Antibody Fv design against a DUF1059 domain-containing protein

Target, a DUF1059 domain-containing protein: MARQYIDCREFPSDSKCSIAISADSQEELLEAAVQHAVAVHGAKDTPEFREEVRRSMHAGTPPLKVA

Starting Fv, numbered sequentially along each chain: VH: QVQLLESGGKLVKPGGSLRLSCAASGFTVIDYWMIWIRQAPGKGLEWISYITAGGGREIYADSLMGRFTISRDNAKNSLYLQMNSLRTEDTAVYYCARIRLHDGGFLLLVLNIDHWGQGTLVTVSS VL: DIVMTQSPLSLPVTPGEPASISCRSSQSLVYSNGNNRFEWYLQKPGQSPQLLIYLASNRASGVPDRFSGSGSGTDFTLKISRVEAEDAGVYYCMQYSLYTITFGGGTKVEIK

Computed backbone of the complex, before any changes:
């Protein structure tokens, strides 16, 4: 399985969240990212939100900095 | 202060290609979402494409997919729009703009198109 | 695509008179957190567009309090309590639900 990640730095907001989450499986990444978004960003865990998280995934590992 | 300056608009023939540039100052383009929007003469606003922050993602309007490519050059602090296979209906003023995300973070988008350039005119005609 | 329908298309107004502009979307714009992904923009004659209202009802920085936005879901309204000459231009509604952006067709406000 190719490693994937999400990166809150792609969405630079007033919250200034710098969390990035990586996993070897899409299922692990999806669950971790959704739980993070619910706890930290006030998201609701819905099928629509989960599909948005899947679409936000990138192959590989997050960069050391967003430059 | 934030400024955006589009350039490269000119008269081109149908089937031709053209690259538009947008020079940014007062902020760093990689730290924001950046967007192209066009306005045909006497008509309304039409979204073309945006690119997300960082090593980002490019999203295109469905009707334009495959002909236009958005890109960013961090060293020149600039945004580009490559337009291929141009048609007469692509005649428009093309605006570069900046998107500021507000509040929430991650996928809880509060999307403000807060600064717009002056636009550059593209005319596609035989 | 989500279709945004504005009315009226043209709105002549006497200075000091109130103005009201409507926008309807073909689908609900309420995101799961309760936010409406809906905005109002103004393009003054000869100028680029500028943001007026975000999240349906929040005024952007520097926007006078005579502008107010209301509505939720599919029906949205922009009101100007007392129109001034500088308010002339074309008003566009905009949605950014999911992955796409759509503008309404515009409402031209003219000062009589």
């Amino acid at each position: 399985m190719a490693r994937q990640y999400i990166d809150c730095r792609e969405f630079p907001s007033d919250s200034k969240c710098s969390i990035a989450i990586s996993a070897d499986s899409q299922e692990e990444l999806l669950e971790a990212a959704v739980q993070h978004a619910v706890a930290v960003h006030g998201a609701k865990d819905t099928p629509e939100f989960r599909e948005e998280v899947r679409r936000s995934m990138h192959a590989g590992t997050p960069p050391l900095k967003v430059a | 202060q934030v400024q955006l300056l589009e350039s490269g608009g000119k008269l081109v023939k149908p089937g031709g290609s053209l690259r538009l540039s947008c020079a940014a100052s007062g902020f760093t383009v990689i730290d924001y979402w950046m967007i192209w929007i066009r306005q045909a003469p006497g008509k309304g606003l039409e979204w073309i494409s945006y690119i997300t922050a960082g090593g980002g993602r490019e999203i295109y309007a469905d009707s334009l997919m495959g002909r236009f490519t958005i890109s960013r050059d961090n060293a020149k602090n600039s945004l580009y729009l490559q337009m291929n296979s141009l048609r007469t209906e692509d005649t428009a003023v093309y605006y570069c703009a900046r998107i500021r995300l507000h509040d929430g973070g991650f996928l809880l988008l509060v999307l403000n198109i807060d600064h717009w350039g002056q636009g550059t005119l593209v005319t596609v005609s035989s | 695509d989500i279709v945004m329908t504005q009315s009226p298309l043209s709105l002549p107004v006497t200075p000091g008179e109130p103005a009201s502009i409507s926008c309807r979307s073909s689908q609900s714009l309420v995101y799961s957190n309760g936010n409406n992904r809906f905005e109002w923009y103004l393009q003054k004659p000869g100028q680029s567009p500028q943001l007026l209202i975000y999240l349906a009802s929040n005024r952007a920085s520097g926007v006078p309090d005579r502008f107010s936005g209301s509505g939720s879901g599919t029906d949205f309204t922009l009101k100007i309590s007392r129109v001034e000459a500088e308010d002339a231009g074309v008003y566009y509604c905009m949605q950014y639900s999911l992955y796409t952006i759509t503008f309404g067709g515009g409402t031209k406000v003219e000062i009589k």

All complexes described here were modeled, and the binding outcomes are predictions from those models, not measurements.

With heavy-chain R57->M in CDR-H2, the Fv was predicted to grip the target more loosely than the starting design, which served as the first reference. The arginine had hydrogen-bonded to the backbone of target R55, S56 and M57, and to H58. Methionine touched target E10 and S56 and made a backbone hydrogen bond to E10, but its side chain could not replace that polar network.

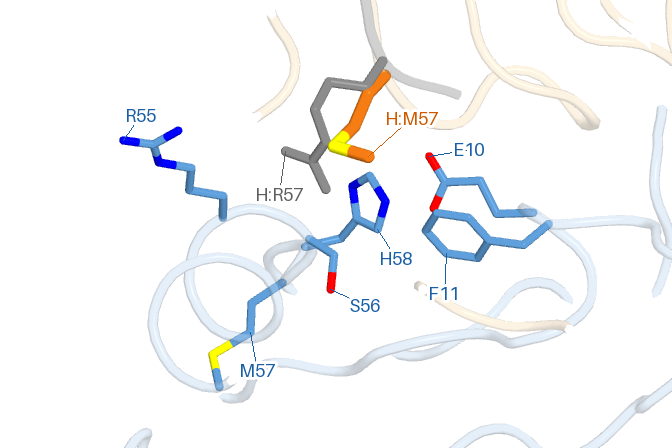
Heavy-chain R57->M near target E10 and R55 to H58, with the old side chain gray, the new one orange and target residues blue. The close-ups each come from a single predicted structure, whose polar contacts are dashed; the text goes by what most predictions agree on, which may be fewer bonds.

For heavy-chain F106->T in CDR-H3, the predicted binding outlook was strongly negative. The phenylalanine had sat among target I6, C8, F11, A37, H41 and F49. The variant could not be placed reliably on the target, which suggested that a small polar side chain left this mostly hydrophobic pocket unfilled.

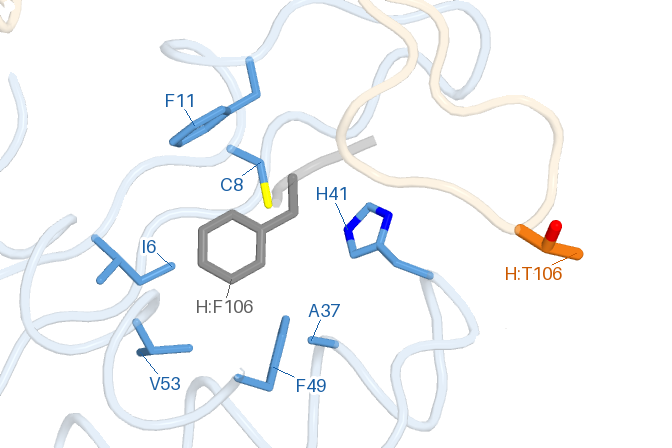
Heavy-chain F106->T, laid onto the earlier pose, with target I6, C8, F11, A37, H41, F49 and V53.

Relative to the reference, heavy-chain R57->Y made the predicted interaction much weaker. No dependable binding pose emerged. Like methionine, tyrosine lacked the charged, flexible group that had reached the backbone of target R55 to M57, and its rigid ring may also have fitted poorly.

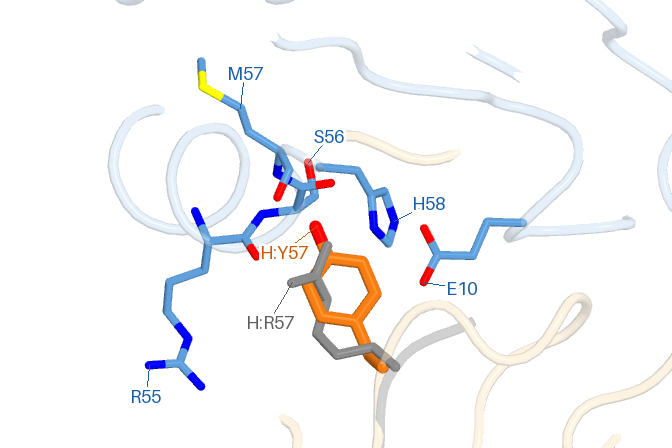
Heavy-chain R57->Y, laid onto the earlier pose, with target E10 and R55 to H58.

The predicted effect of light-chain Y99->F in CDR-L3 was stronger binding. The tyrosine had rested against target R55, and phenylalanine kept that contact while also touching E52. The hydroxyl had made no hydrogen bond to the target, so a plain ring probably suited the nonpolar stems of these side chains better. This variant became the reference.

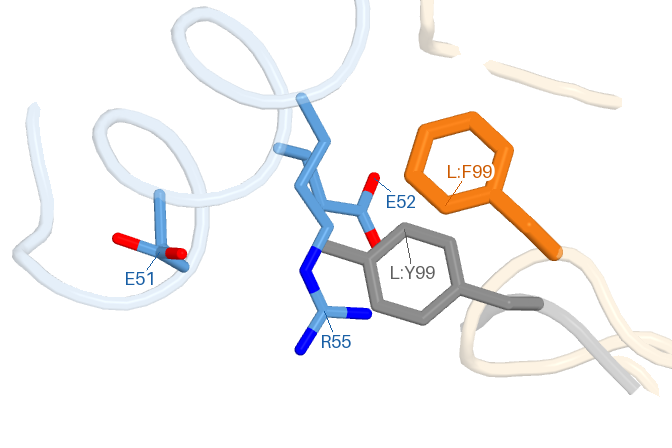
Light-chain Y99->F beside target E51, E52 and R55.

Once heavy-chain L108->F was made in CDR-H3, the expected grip was far looser than that of the reference. The leucine had lain against target H41, G42 and A43. The variant's placement was uncertain, perhaps because there was too little room for a ring.

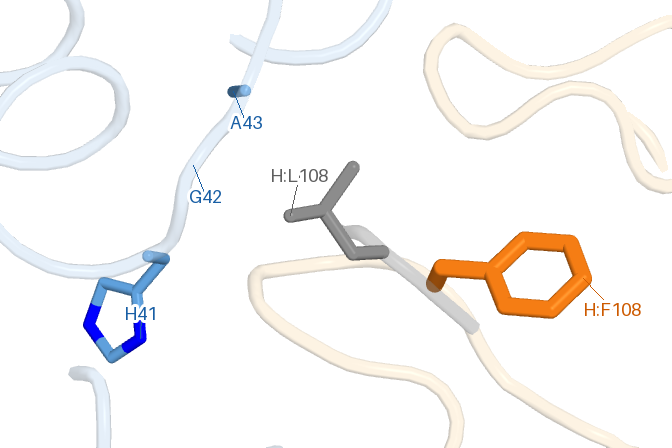
Heavy-chain L108->F beside target H41, G42 and A43.

Light-chain S32->T in CDR-L1 had a neutral predicted outlook. Both residues touched target T46. Contacts appeared elsewhere, between heavy-chain L101 and target P12 and between light-chain Y31 and target F49, but brought no evident benefit, and serine was kept.

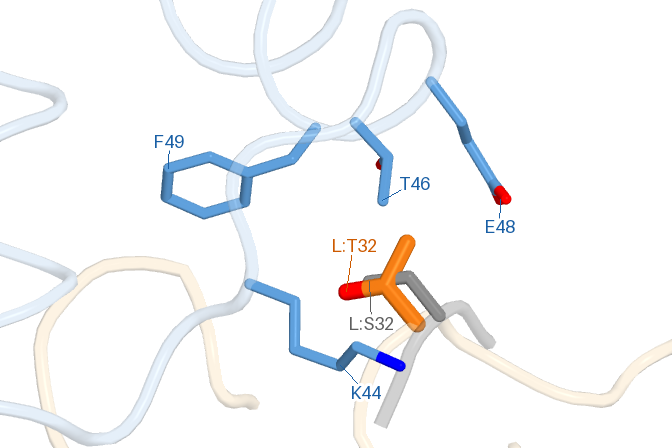
Light-chain S32->T near target K44, T46, E48 and F49.

Compared with the reference, heavy-chain D103->K in CDR-H3 left the modeled interaction neither stronger nor weaker. The aspartate had used its backbone to hydrogen-bond to target S13 and D14, while its charge sat close to the like charge of D14. Lysine removed that repulsion but kept only the S13 bond and formed no salt bridge, so gain and loss may have canceled. The mutation was not carried forward.

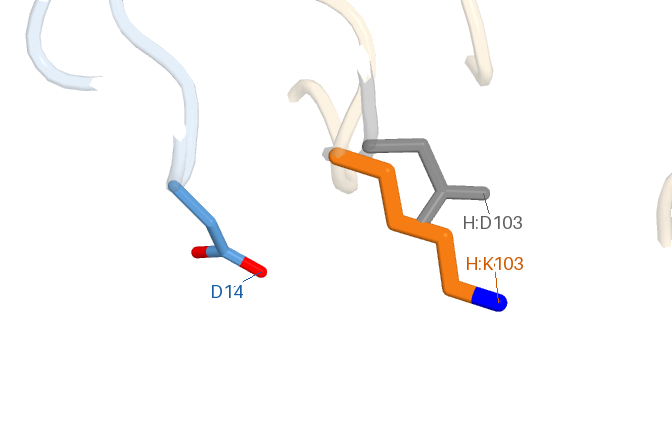
Heavy-chain D103->K beside target D14.

The computed effect of heavy-chain G104->F in CDR-H3 was much weaker binding. The glycine backbone had hydrogen-bonded to target H41, whereas phenylalanine found no lasting contact. The salt bridge from heavy-chain R100 to target D14 also disappeared, and new light-chain contacts with target K44, E52 and R55 did not compensate. The bulky residue seemed to have disturbed the loop and shifted the Fv.

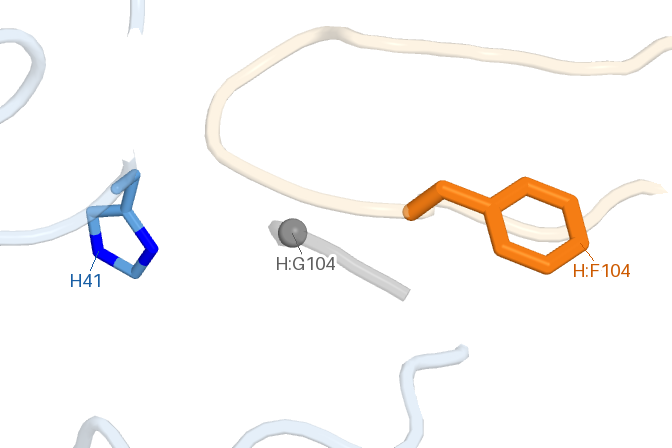
Heavy-chain G104->F beside target H41.

With heavy-chain G54->F in CDR-H2, the Fv was predicted to hold the target more tightly than the reference did. The glycine had only grazed target V66 and A67, while the ring lay against R9, P63 and K65. Heavy-chain A53 also gained a backbone-to-backbone hydrogen bond with target E10, although heavy-chain I30 lost touch with target A67. Covering the proline and the long side-chain stems of this underused patch probably explained the gain. This variant became the reference.

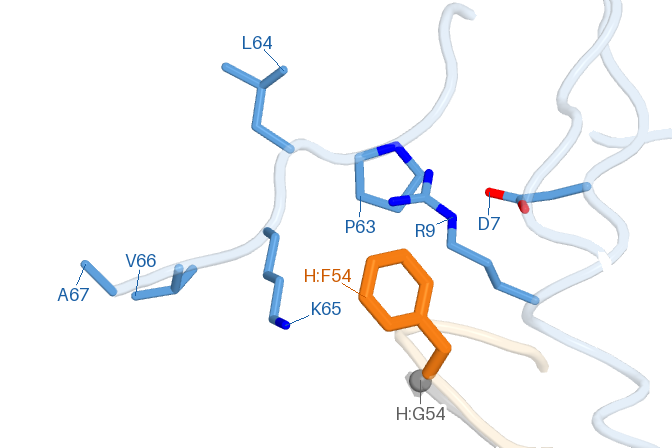
Heavy-chain G54->F near target D7, R9 and P63 to A67.

For light-chain Y31->F in CDR-L1, the predicted outlook was neutral. Phenylalanine stayed against target F49 and E52 but gave up the tyrosine's hydrogen bond to E52 and its contact with E48. The ring therefore appeared to matter more than the hydroxyl. The reference kept its tyrosine.

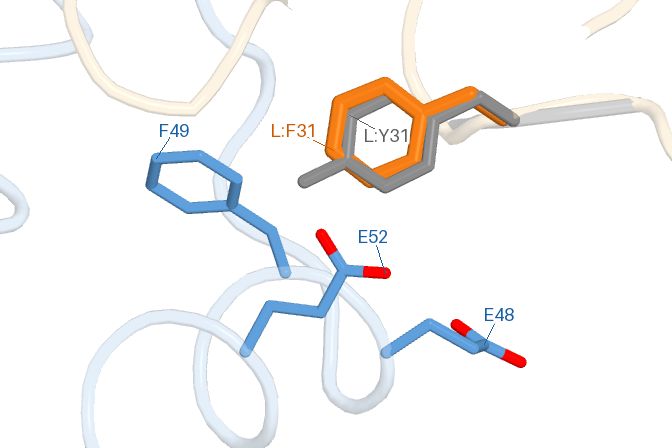
Light-chain Y31->F beside target E48, F49 and E52.

Relative to the reference, heavy-chain A53->R in CDR-H2 weakened the predicted interaction. Arginine kept the alanine's contacts with target E10 and P12, reached V66 and hydrogen-bonded to the backbone of R9. However, the backbone-to-backbone bond with target E10 was lost, suggesting that a small residue let the loop sit more snugly.

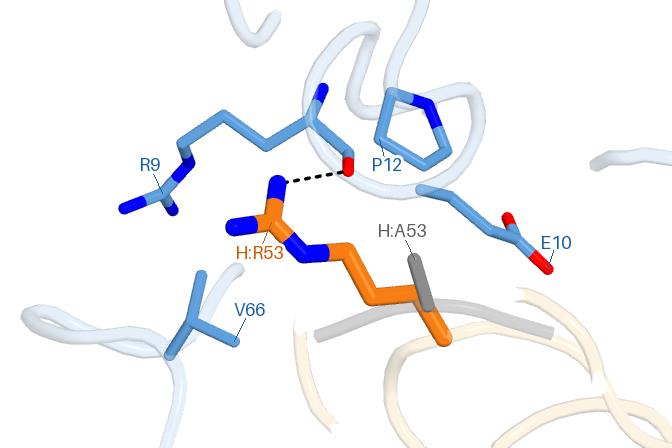
Heavy-chain A53->R near target R9, E10, P12 and V66.

The expected effect of heavy-chain R57->P was a large drop in binding. In this reference the arginine formed a salt bridge with target E10, as well as hydrogen bonds to R55, S56 and H58. Proline merely touched target H58, and the backbone bond from heavy-chain A53 to target E10 vanished too. As with methionine and tyrosine, losing arginine's polar network was the likely cause.

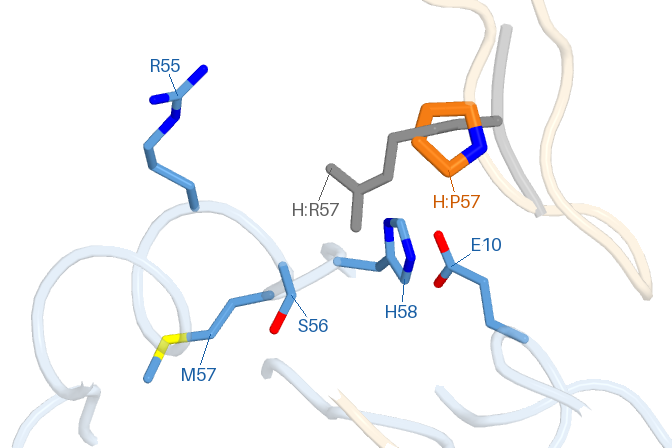
Heavy-chain R57->P near target E10 and R55 to H58.

Once heavy-chain G105->D was made in CDR-H3, the modeled grip was looser than that of the reference. The glycine had only brushed the target, whereas aspartate hydrogen-bonded to target S13 and S15 and touched H41. Meanwhile, heavy-chain G104 switched its backbone bond from target H41 to S13, heavy-chain F106 lost contact with target V53, and heavy-chain A53 lost its bond to target E10. The new bonds apparently cost more in overall fit than they returned.

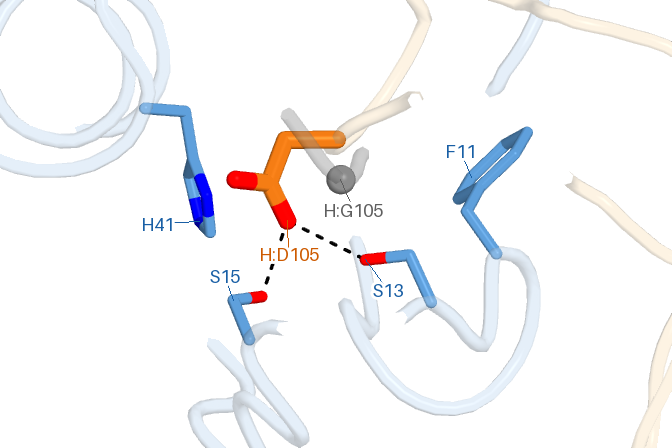
Heavy-chain G105->D among target F11, S13, S15 and H41.

Heavy-chain L108->P had a neutral predicted outlook. Proline touched target F11 in place of H41, G42 and A43. Heavy-chain F106 shifted from target F11 toward D7, A33 and H36, and the backbone bonds from heavy-chain A53 and G104 were lost. The contacts did not explain why so much rearrangement made so little difference, though the position evidently tolerated a compact residue better than phenylalanine. Leucine was retained.

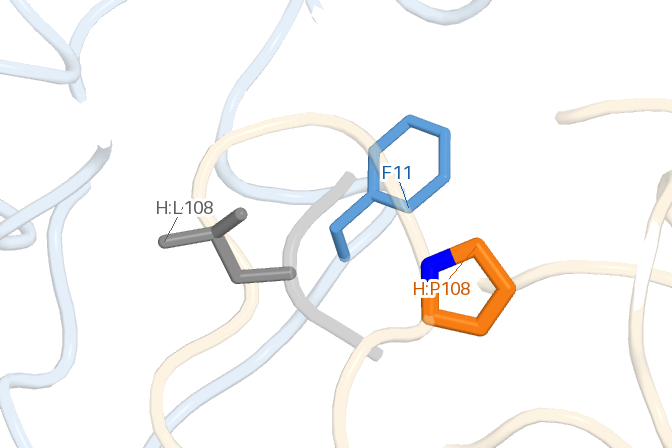
Heavy-chain L108->P near target F11, with the old binder laid onto the new pose.

Compared with the reference, light-chain R37->K in CDR-L1 made the computed interaction weaker. Both residues formed a salt bridge with target E52, and the only contact lost was the bond between heavy-chain A53 and target E10. Arginine's broader charged group may have held the glutamate better, but the contacts left the reason unclear.

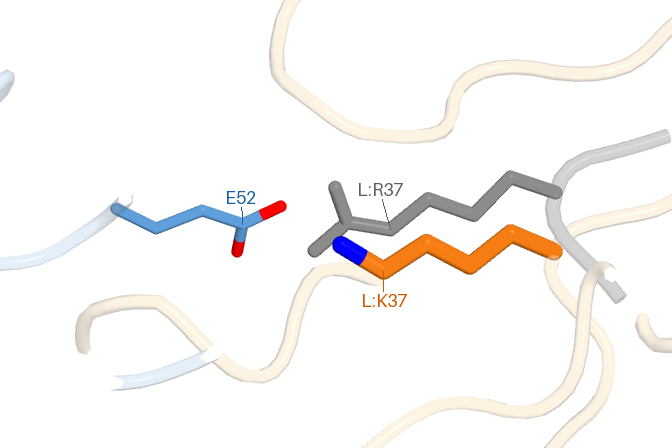
Light-chain R37->K beside target E52.

The predicted effect of heavy-chain G55->P in CDR-H2 was stronger binding. The glycine had made no consistent contact, while proline nestled against target Y5, D7, E10 and P63. Heavy-chain F54 took over the backbone bond to target E10 from heavy-chain A53 and reached target L64, and heavy-chain I30 met target K65. Proline probably both added contact surface and stiffened the loop, outweighing losses such as the bond from heavy-chain R57 to target R55. This variant became the reference.

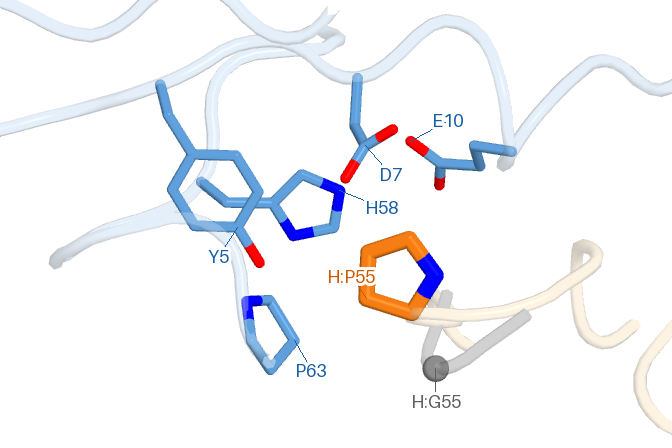
Heavy-chain G55->P near target Y5, D7, E10, H58 and P63.

With heavy-chain R100->K in CDR-H3, the Fv was expected to grip about as tightly as the reference. The arginine's salt bridge with target D14 was lost, and lysine made no persistent contact in its place. That bridge seemed to contribute little, and the reference stayed unchanged.

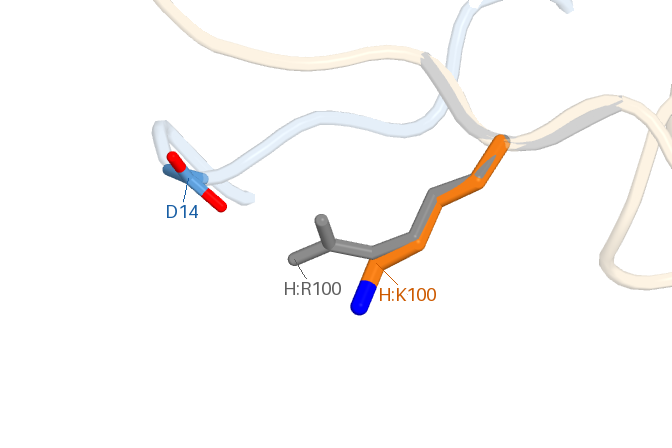
Heavy-chain R100->K beside target D14.

The best design combined heavy-chain G54->F/G55->P with light-chain Y99->F. It had a confidently modeled interface and was predicted to bind far better than the starting Fv.

Final sequence: VH: QVQLLESGGKLVKPGGSLRLSCAASGFTVIDYWMIWIRQAPGKGLEWISYITAFPGREIYADSLMGRFTISRDNAKNSLYLQMNSLRTEDTAVYYCARIRLHDGGFLLLVLNIDHWGQGTLVTVSS VL: DIVMTQSPLSLPVTPGEPASISCRSSQSLVYSNGNNRFEWYLQKPGQSPQLLIYLASNRASGVPDRFSGSGSGTDFTLKISRVEAEDAGVYYCMQYSLFTITFGGGTKVEIK

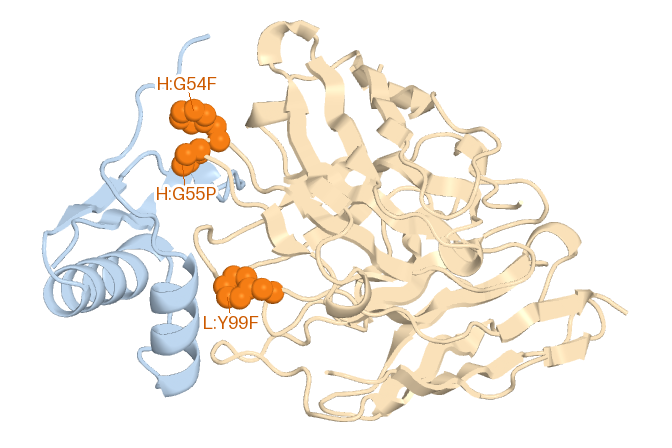
The final complex, with the target pale blue, the Fv pale orange and the side chains that differ from the start as orange spheres.

Overall, the predictions favored a large hydrophobic anchor at heavy-chain F106, in the pocket around target F11 and F49, with the glycines at heavy-chain 104 and 105 left intact. In CDR-H2 they favored arginine at heavy-chain 57, bonding to target E10 and the backbone around S56. They also favored a small residue at heavy-chain 53, followed by phenylalanine and proline covering the patch around target P63. Near target E52, they preferred arginine at light-chain 37 and phenylalanine at light-chain 99, and accepted either tyrosine or phenylalanine at light-chain 31.

The changes to avoid, by these predictions, were shrinking the anchor, replacing heavy-chain R57, putting a bulky ring at heavy-chain 104 or 108, and adding polar contacts that displaced existing backbone bonds. Adjusting the side chains facing target D14 made little predicted difference.